# How a Minibinder Meets an XRCC1 N-Terminal Domain

## The target and its site

The target was an XRCC1 N-terminal domain-containing protein from the flatworm Schistosoma. XRCC1 is best known as a scaffold protein in DNA repair.

Target sequence: MPHKLPFRVVYVSSQDEHFPATELNHHHPGTKGWISTRFCSYPQQLILSLEAKASFRKIQLLCHQYLIASKIEFFVGDTPDDEMEHFKNARYTRLGYVALSDNQATEYKARELKSVHIDASGSYIQLFLYKNHPNNLNLYSQVGIVAINLIGDFIDKNGQSDSDDSPVGLFRYVILF

Its binding site was formed mostly by strands, with loops at the rim. Leu62, Leu113 and Ile151 offered greasy surface, Lys58, Lys109, Arg111 and Lys114 carried positive charge, and Glu112 was a lone acid among them. His27 and Pro29 lay on a neighboring loop.

The binder was a 73-residue minibinder.

Starting binder: MTAKEFATELFDEGFDGEKNFLELVEKSNVKLKLEGDDKKVVLISIENPDGDPDYYRIEIDEEEKEKVKELIK

Folding the sequences together gives this model.
């Protein structure tokens, strides 16, 4: 049965000091999400890493009220068997894109809950966020995402290693024998 | 439950799993409104005791629309 898949952000093209991409690693009531740097180049990019290869069924987005990409392109990444597992070694396959509402109709009050149905497998999800919708609240030409969920199932595999290259670096895992 | 707790549950569990969406709405003090072209959008407003309401916007299919209509009326 498909369920939420844990992930961590392993690459971001830019981030605002107060809204780093690591905000996307977990969602809870206090989460503020990620925002690109002011006057960033486009497209902006995120790469999400899963702890193991997964079969993906949905990508869910909680959108910002007014820092909204005009569209988001999705890719799935998988590292060839003869290469070391790393997001830089992965080969990315295009899944498609979604256009996001400019949110003018809600006077920029609502956050859109967007669900994207996909059918793909891999260890990475790559997003390209395209130029923001223009509006008078987004003064600095930024884009952001409040939260991301990946829905699917992990694929059974042998010999999986789990590296912690988080900036915190203090999390430990327990191997049960 | 607070508006942010509701929104977190809605995002995580409920907005595209019809049982969880309807169940979550019934447990909470939220208001629903059908909007958009052909009424394919639900606007959810959630009261906050110490501020303005929070608003969320969900595009829905026809099956979900019929269930939302029953909740509104």

Its helix 1 placed Phe11 over Leu62 and Leu113, and the loop that followed set Asp16 against the target's Lys58. Its strand 3 ran along the target's Arg111 to Leu113, joined backbone to backbone.

All structures were modelled, and binding was judged from those predicted complexes and how their interfaces scored; nothing was measured. Each step below was compared with the current lead, the best design up to that point.

## Helix 1, the loop after it, and strand 3

Step 1 made three replacements: Asp16 to Ser in the loop, Leu43 to Met in strand 2 and Ile58 to Gln in strand 3. The variant's predicted binding paralleled that of the current lead, which stayed in place. Asp16 had formed a salt bridge with the target's Lys58, while Ser16 only grazed it. Met43 packed against Ala110 more firmly than Leu43 had, and Gln58 still covered Leu113. The gain at 43 may have offset the lost charge pair.

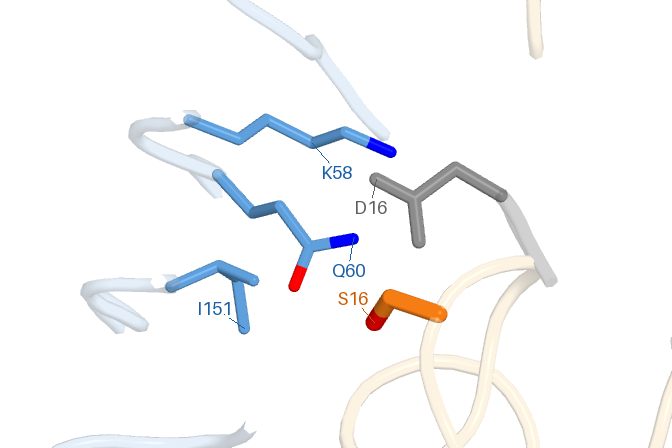
Close-up of Asp16 to Ser, with the old side chain in gray, the new one in orange and the target's Lys58, Gln60 and Ile151 in blue; the old binder is laid onto the new pose. Here and below, any dashes link polar atoms that lie close in one sampled model; only those that persist from model to model count as bonds in the text.

Step 2 paired Phe15 to Tyr, in the loop, with Arg57 to His, in strand 3. With both in place, engagement with the target was predicted to be impaired, and the current lead was kept. Phe15 had packed on Gln60, Leu113, Lys114 and Ser115; Arg57 had bridged to Glu112. No trustworthy pose emerged for the variant. Histidine, mostly uncharged at neutral pH, probably made a weaker partner for Glu112, though Tyr15 may have contributed.

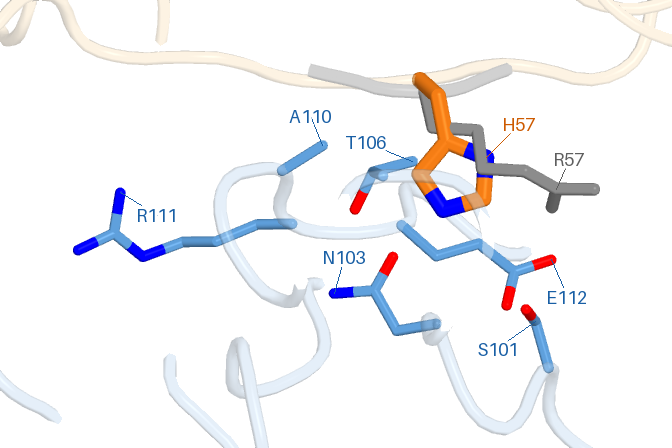
Close-up of Arg57 to His, with the target's Thr106, Ala110, Arg111 and Glu112 among the residues drawn.

Step 3 changed two helix 1 residues, Lys4 to Gln and Thr8 to Ile. The computed verdict was neutral, so the current lead remained. Both original side chains had rested on the target's Pro29. Gln4 still did, and Ile8 reached His28 as well, while Asp16 lost some packing on Lys58. The small gain and small loss may have cancelled.

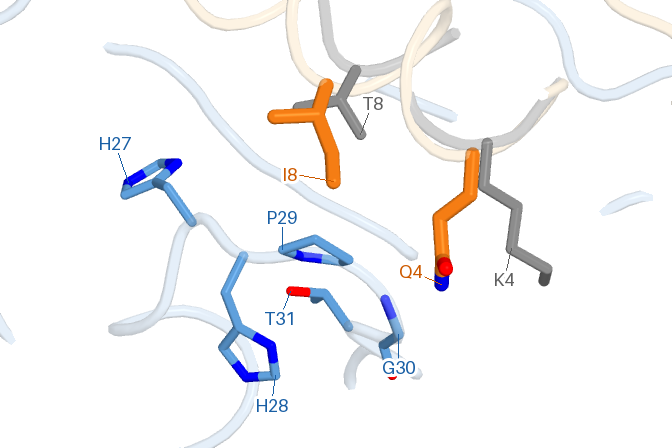
Close-up of Thr8 to Ile and Lys4 to Gln, with the target's His27, His28 and Pro29 among the residues drawn.

Step 4 joined Lys4 to Ile, in helix 1, with Phe15 to Asp, in the loop. The binder was predicted to show parity in affinity with the current lead, which did not change. Ile4 kept the Pro29 contact. Asp15 gave up phenylalanine's broad packing but formed a salt bridge with Lys58 and touched Ile151. Glu18 also bridged to Lys58, whereas Asp16 let go of it. New charge pairing plausibly made up for the lost greasy contact.

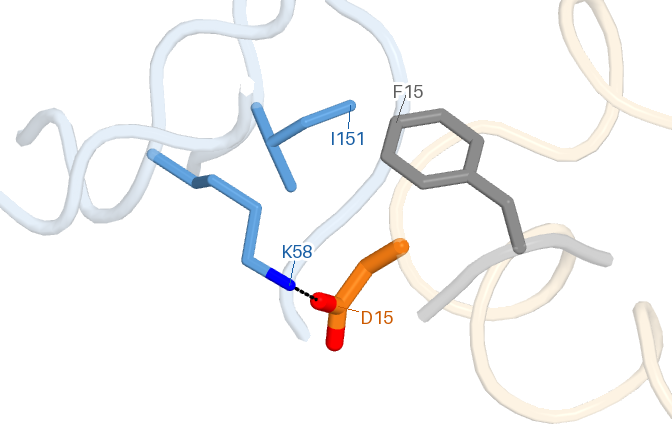
Close-up of Phe15 to Asp beside the target's Lys58 and Ile151, with the old binder laid onto the new pose.

Step 5 combined Lys4 to Glu, in helix 1, with Asp16 to Ser, in the loop. This variant's predicted binding also ran level with that of the current lead, which was retained. Glu4 rested on Pro29 as Lys4 had, despite its opposite charge. Ser16 lost the Lys58 salt bridge and made only slight contact with Ile151. The interface of this lead apparently did not depend heavily on either side chain.

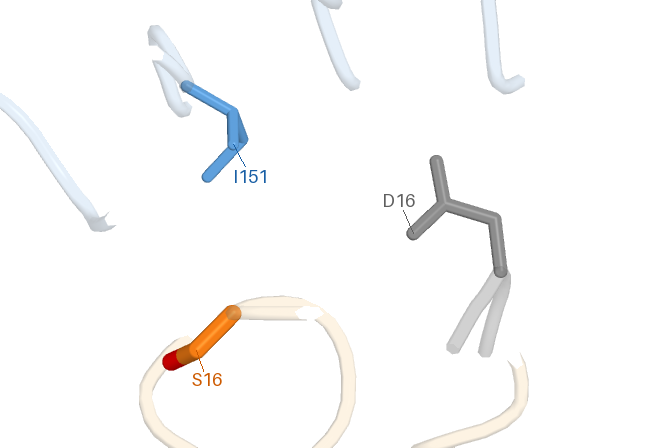
Close-up of Asp16 to Ser near the target's Ile151, with the old binder laid onto the new pose.

Step 6 introduced Phe11 to Ile in helix 1, Phe15 to Asn in the loop and Arg57 to Tyr in strand 3. Engagement with the target was predicted to be impaired, leaving the current lead as it was. Phe11 had covered a wide patch from His27 to Asn149, including Leu62 and Leu113. The variant gave no dependable pose. Two aromatic rings and the charge facing Glu112 went at once, a likely but unseparated set of causes.

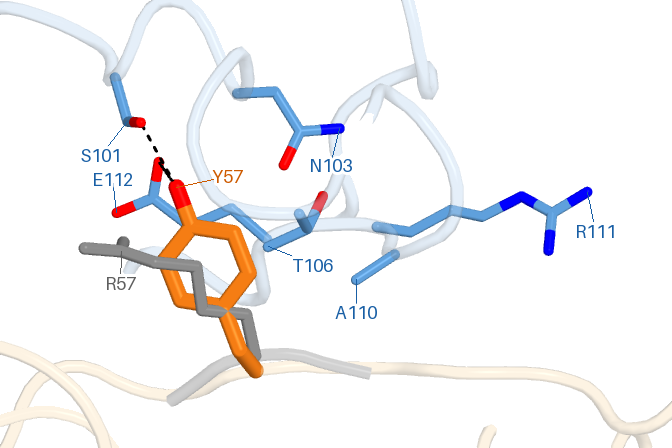
Close-up of Arg57 to Tyr, with the target's Thr106, Ala110, Arg111 and Glu112 among the residues drawn.

## The start of helix 2

Step 7 made three neighboring replacements: Glu18 to Gln at the end of the loop, then Asn20 to Glu and Phe21 to Glu in helix 2. The computed verdict was strongly favorable, and the variant became the current lead. None of the original residues had held steady contact with the target. Gln18 now lightly touched His27 and His28, and Glu21 lightly touched Pro29. The pose moved: Phe15 gained Leu62, while Phe11 lost His27 and Gln60, and the binder's Lys4 left Pro29. Polar side chains may suit this rim better than an exposed phenylalanine, but the three were not tested apart.

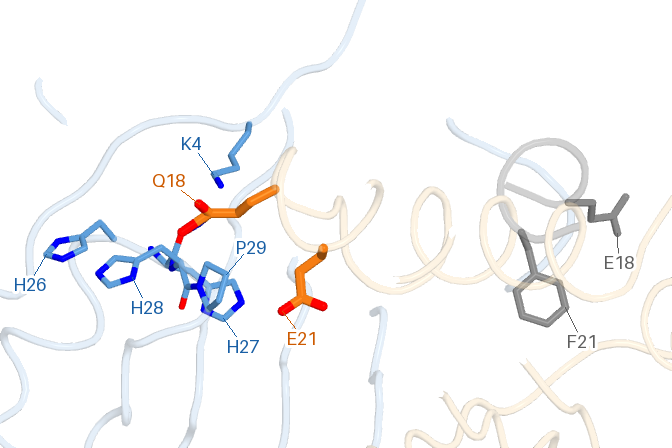
Close-up of Glu18 to Gln and Phe21 to Glu, with the target's His27, His28 and Pro29 among the residues drawn and the old binder laid onto the new pose.

## The strand edge

Step 8 replaced Leu43 with Ile in strand 2 and Ile60 with Lys in the loop after strand 3. The binder was predicted to show a large loss in affinity relative to the current lead, which was kept. Leu43 had made only light contact with Thr106 and Ala110, and Ile60 none that lasted. The variant had no reliable pose, so the contacts cannot account for the size of the drop.

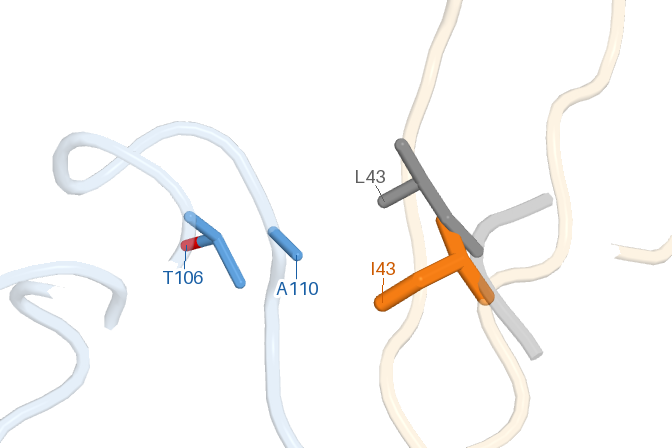
Close-up of Leu43 to Ile beside the target's Thr106 and Ala110.

Step 9 set Tyr55 to Lys, in strand 3, alongside Glu64 to Met, in helix 3. The variant's predicted binding fell far short of the current lead's, and the lead stood. Lys55 still packed on Lys109 and Ala110 and kept its backbone pairing with Arg111. Position 64 faced no target residue before or after. The pose shifted, however, and Tyr56 lost its packing on Arg111. Exchanging an aromatic ring for a positive charge beside Lys109 is a plausible cause.

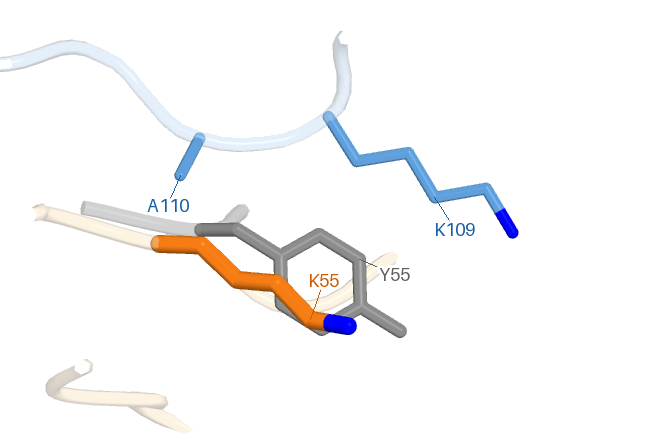
Close-up of Tyr55 to Lys beside the target's Lys109 and Ala110.

## The corner around Lys58 and Gln60

Step 10 brought in Gly14 to Arg, at the end of helix 1, and Lys39 to Val, in a distant loop. Engagement with the target was predicted to be enhanced, and this variant became the current lead. Gly14 had merely brushed Gln60. Arg14 packed on Leu113 and Ser115, and its backbone hydrogen-bonded to Gln60. Asp16, Gln18 and Glu21 gained hydrogen bonds to Gln60, Asn149 and His27, although Tyr56 lost Arg111. A long side chain in place of none probably helped; Val39 touched nothing on the target, but its share is unknown.

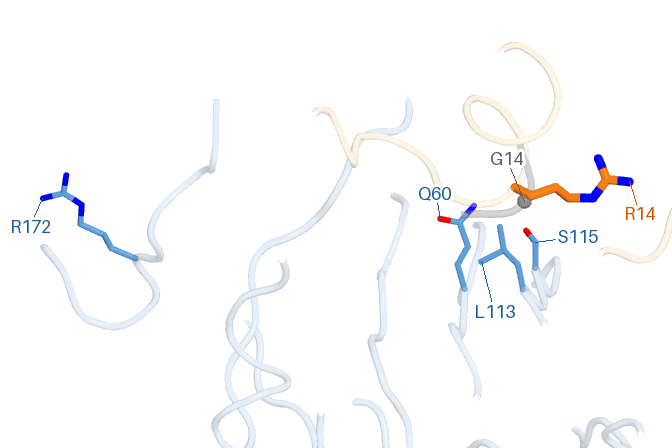
Close-up of Gly14 to Arg, with the target's Gln60, Leu113 and Ser115 among the residues drawn.

Step 11 combined Asp16 to Asn, in the loop, Lys19 to Ile, in helix 2, and Glu35 to Ala, in another loop. The computed verdict was strongly unfavorable, so the current lead held. Asn16 kept its hydrogen bonds to Gln60 and Asn149 but lost the Lys58 salt bridge and the Ile151 contact. Ala35 no longer packed on Ala105, and position 19 met no target residue. The missing charge may have cost more here than serine's did in the starting design, but Glu35 had gone too.

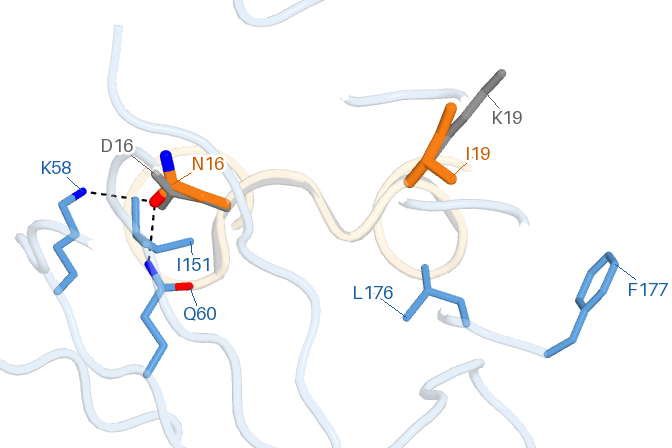
Close-up of Asp16 to Asn and Lys19 to Ile, with the target's Lys58, Gln60 and Ile151 among the residues drawn.

Step 12 tried Asp16 to Tyr, in the loop, with Ile58 to Phe, in strand 3. The binder was predicted to show a large loss in affinity, and the current lead was unchanged. Tyr16 found new partners, packing on His3 and Ile151 and hydrogen-bonding to the backbone of Pro2, but it could not form the salt bridge with Lys58. Phe58 still covered Leu113, and Gln18 lost its bond to Asn149. Losing the acid beside Lys58 is the likeliest visible cost.

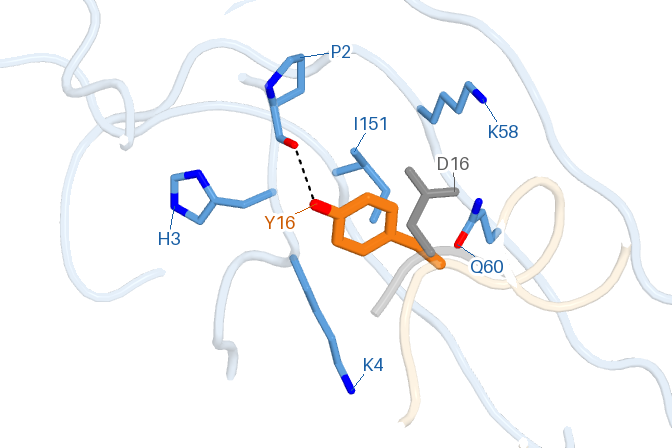
Close-up of Asp16 to Tyr, with the target's Pro2, His3, Lys58 and Ile151 among the residues drawn.

## Strand 3 and both ends of helix 1

Step 13 changed two strand 3 residues, Tyr55 to Asp and Ile58 to Phe. The variant's predicted binding was far weaker than that of the current lead, which was kept. Asp55 held Ala110 and the backbone pairing with Arg111 but no longer packed on Lys109, despite its opposite charge. Phe58 stayed on Leu113, and Glu13 lost a salt bridge with Lys58. Aspartate's small side chain probably could not replace tyrosine's ring.

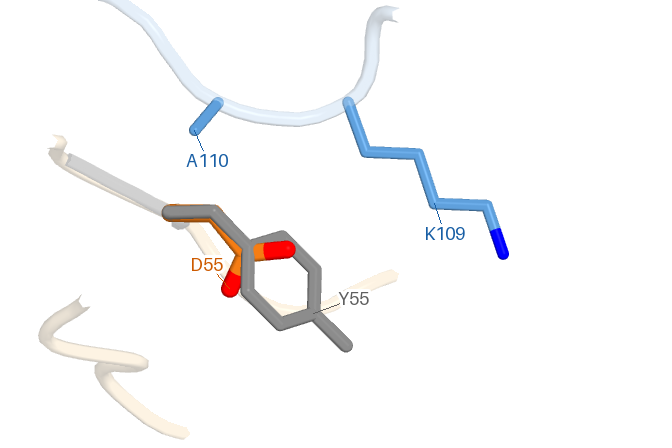
Close-up of Tyr55 to Asp beside the target's Lys109 and Ala110.

Step 14 made Arg14 to Ile at the end of helix 1, Glu20 to Lys in helix 2 and Ile58 to Met in strand 3. Engagement with the target was predicted to be severely impaired, and the current lead remained. Ile14 still packed on Leu113 but not on Ser115. Lys20 lost the contact Glu20 had made with Pro29, while Met58 added Phe171 to Leu113. The pose shifted, and Phe11 and Phe15 both came off Leu113. That lost aromatic packing may explain the drop, whichever replacement caused it.

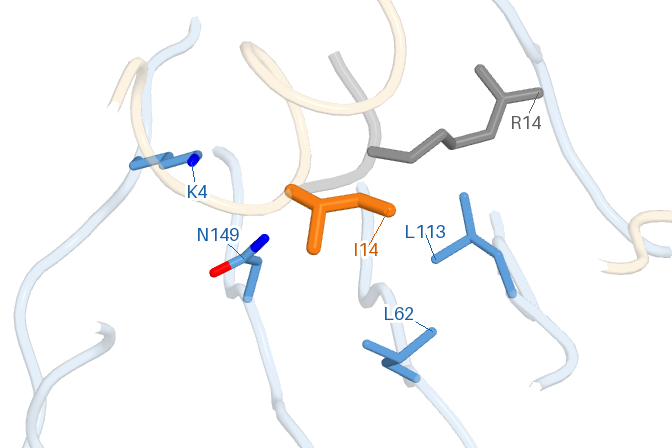
Close-up of Arg14 to Ile, with the target's Lys4, Leu62, Leu113 and Asn149 drawn and the old binder laid onto the new pose.

Step 15 paired Thr8 to Phe, in helix 1, with Asn48 to Asp, in a loop. The computed verdict was favorable, and the variant became the current lead. Neither position touched the target before or after. Elsewhere, the backbone of Gly17 gained hydrogen bonds to the target's Lys4 and Gln60, and Asp54 formed a salt bridge with Arg111, while Phe15 lost Asn149. Any benefit must have been indirect, and the contacts do not show how it arose.

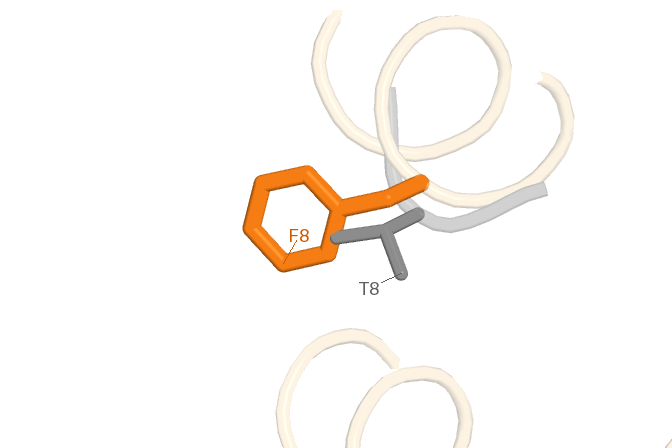
Close-up of Thr8 to Phe, where no target residue lies near enough to be drawn.

## The loop, strand 3 and their neighbors

Step 16 put Asp16 to Phe, in the loop, together with Tyr55 to Trp, in strand 3. The binder was predicted to show a large loss in affinity, so the current lead stayed. Phe16 packed on His3 and Ile151 but gave up the Lys58 salt bridge. Trp55 kept Ala110 and lost Lys109. The Gly17 hydrogen bonds and the Asp54 salt bridge vanished too. A greasy ring cannot replace an acid facing lysine, which may be part of the reason.

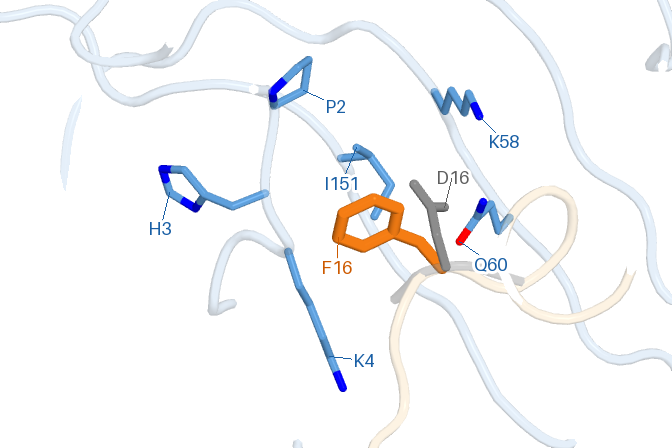
Close-up of Asp16 to Phe, with the target's His3, Lys58, Gln60 and Ile151 among the residues drawn.

Step 17 combined Glu13 to Trp in helix 1, Glu35 to Asp in a loop and Tyr55 to His in strand 3. The variant's predicted binding was far below that of the current lead, which was retained. Glu13 had hydrogen-bonded to His117, and through its backbone to Lys58; Glu35 had packed on Ala105, and Tyr55 on Lys109 and Ala110. With no dependable pose, the loss cannot be assigned, though tryptophan could not have matched glutamate's charge.

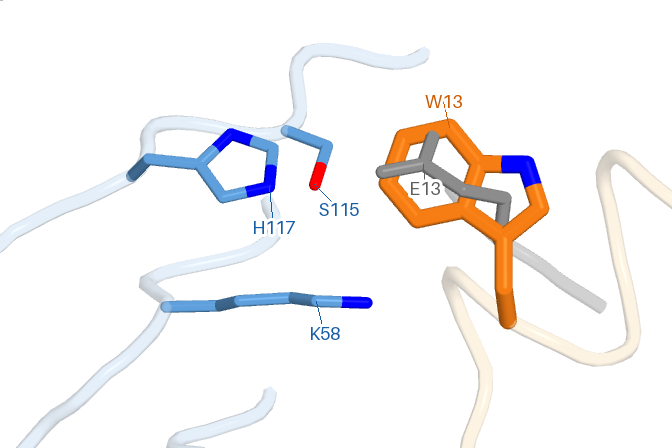
Close-up of Glu13 to Trp near the target's Lys58, Ser115 and His117, with the variant laid onto the earlier design's pose.

Step 18 replaced Phe15 with Trp and Glu35 with Ala, each in a loop. Engagement with the target was predicted to be severely impaired, and the current lead was not displaced. Trp15 touched far more than Phe15 had, spreading from His27 across Leu62 and Leu113 to Asn149. Yet Gly17 lost its hydrogen bonds to Lys4 and Gln60, Gln18 left His27, and Ala35 released Ala105. The bulkier ring may have gained surface at its neighbors' expense.

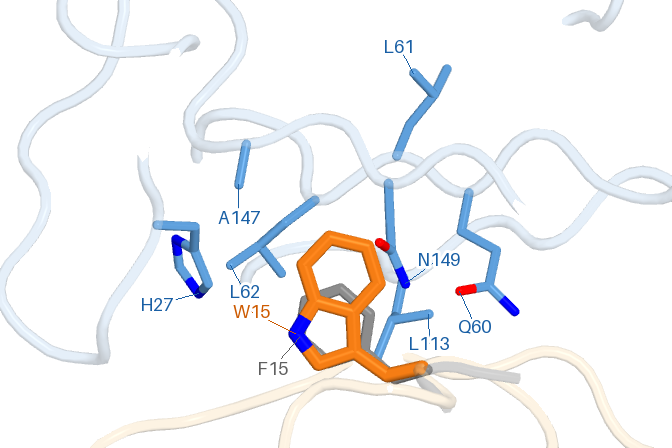
Close-up of Phe15 to Trp, with the target's His27, Leu62, Leu113 and Asn149 among the residues drawn.

## The finished design

The best design overall was the one from step 15, predicted to bind far better than the start. It carried Thr8 to Phe, Gly14 to Arg, Glu18 to Gln, Asn20 to Glu, Phe21 to Glu, Lys39 to Val and Asn48 to Asp.

Final binder: MTAKEFAFELFDERFDGQKEELELVEKSNVKLKLEGDDVKVVLISIEDPDGDPDYYRIEIDEEEKEKVKELIK

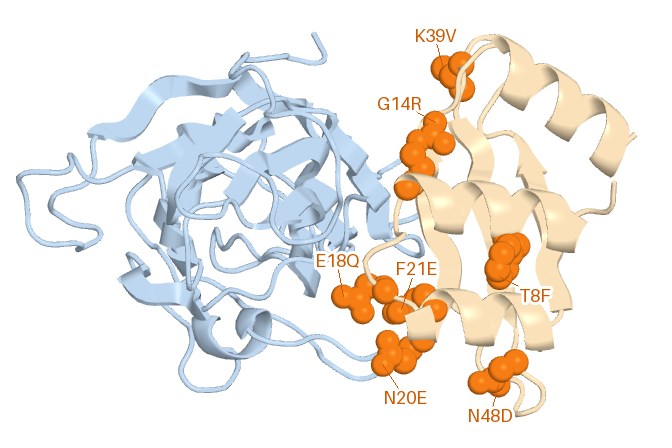
The whole final complex, with the target in pale blue, the binder in pale orange and the side chains that differ from the start shown as orange spheres.

## What this target wants from a binder

The predictions favor a strand that pairs with the target's Arg111 to Leu113. Along it, tyrosine at 55 looks best kept: lysine, aspartate, tryptophan and histidine all accompanied large predicted losses, though each came with another change. Arginine at 57 suits Glu112, and both neutral or weakly charged substitutes sat in weaker variants. At 58, isoleucine covers Leu113; glutamine was tolerated once, while phenylalanine and methionine appeared only in much weaker combinations.

Around Lys58 and Gln60, an acid at 16 is favored in the improved designs, although serine cost little in the starting one. Arginine at 14 is favored over glycine and probably over isoleucine. Phenylalanine at 15 is the safest choice for Leu62 and Leu113. Aspartate matched it once in the starting design, but tyrosine, asparagine and tryptophan all came with losses.

Near His27 and Pro29, the predictions favor glutamine at 18 and glutamates at 20 and 21, as a group. Position 4 accepted polar, greasy and acidic side chains alike in the starting design. Glutamate at 35, against Ala105, seems worth keeping, though it was never changed alone.

What to avoid is trading the charges that face Lys58 or Glu112 for neutral bulk, or adding surface at the cost of neighboring hydrogen bonds. A wider footprint did not by itself predict stronger binding.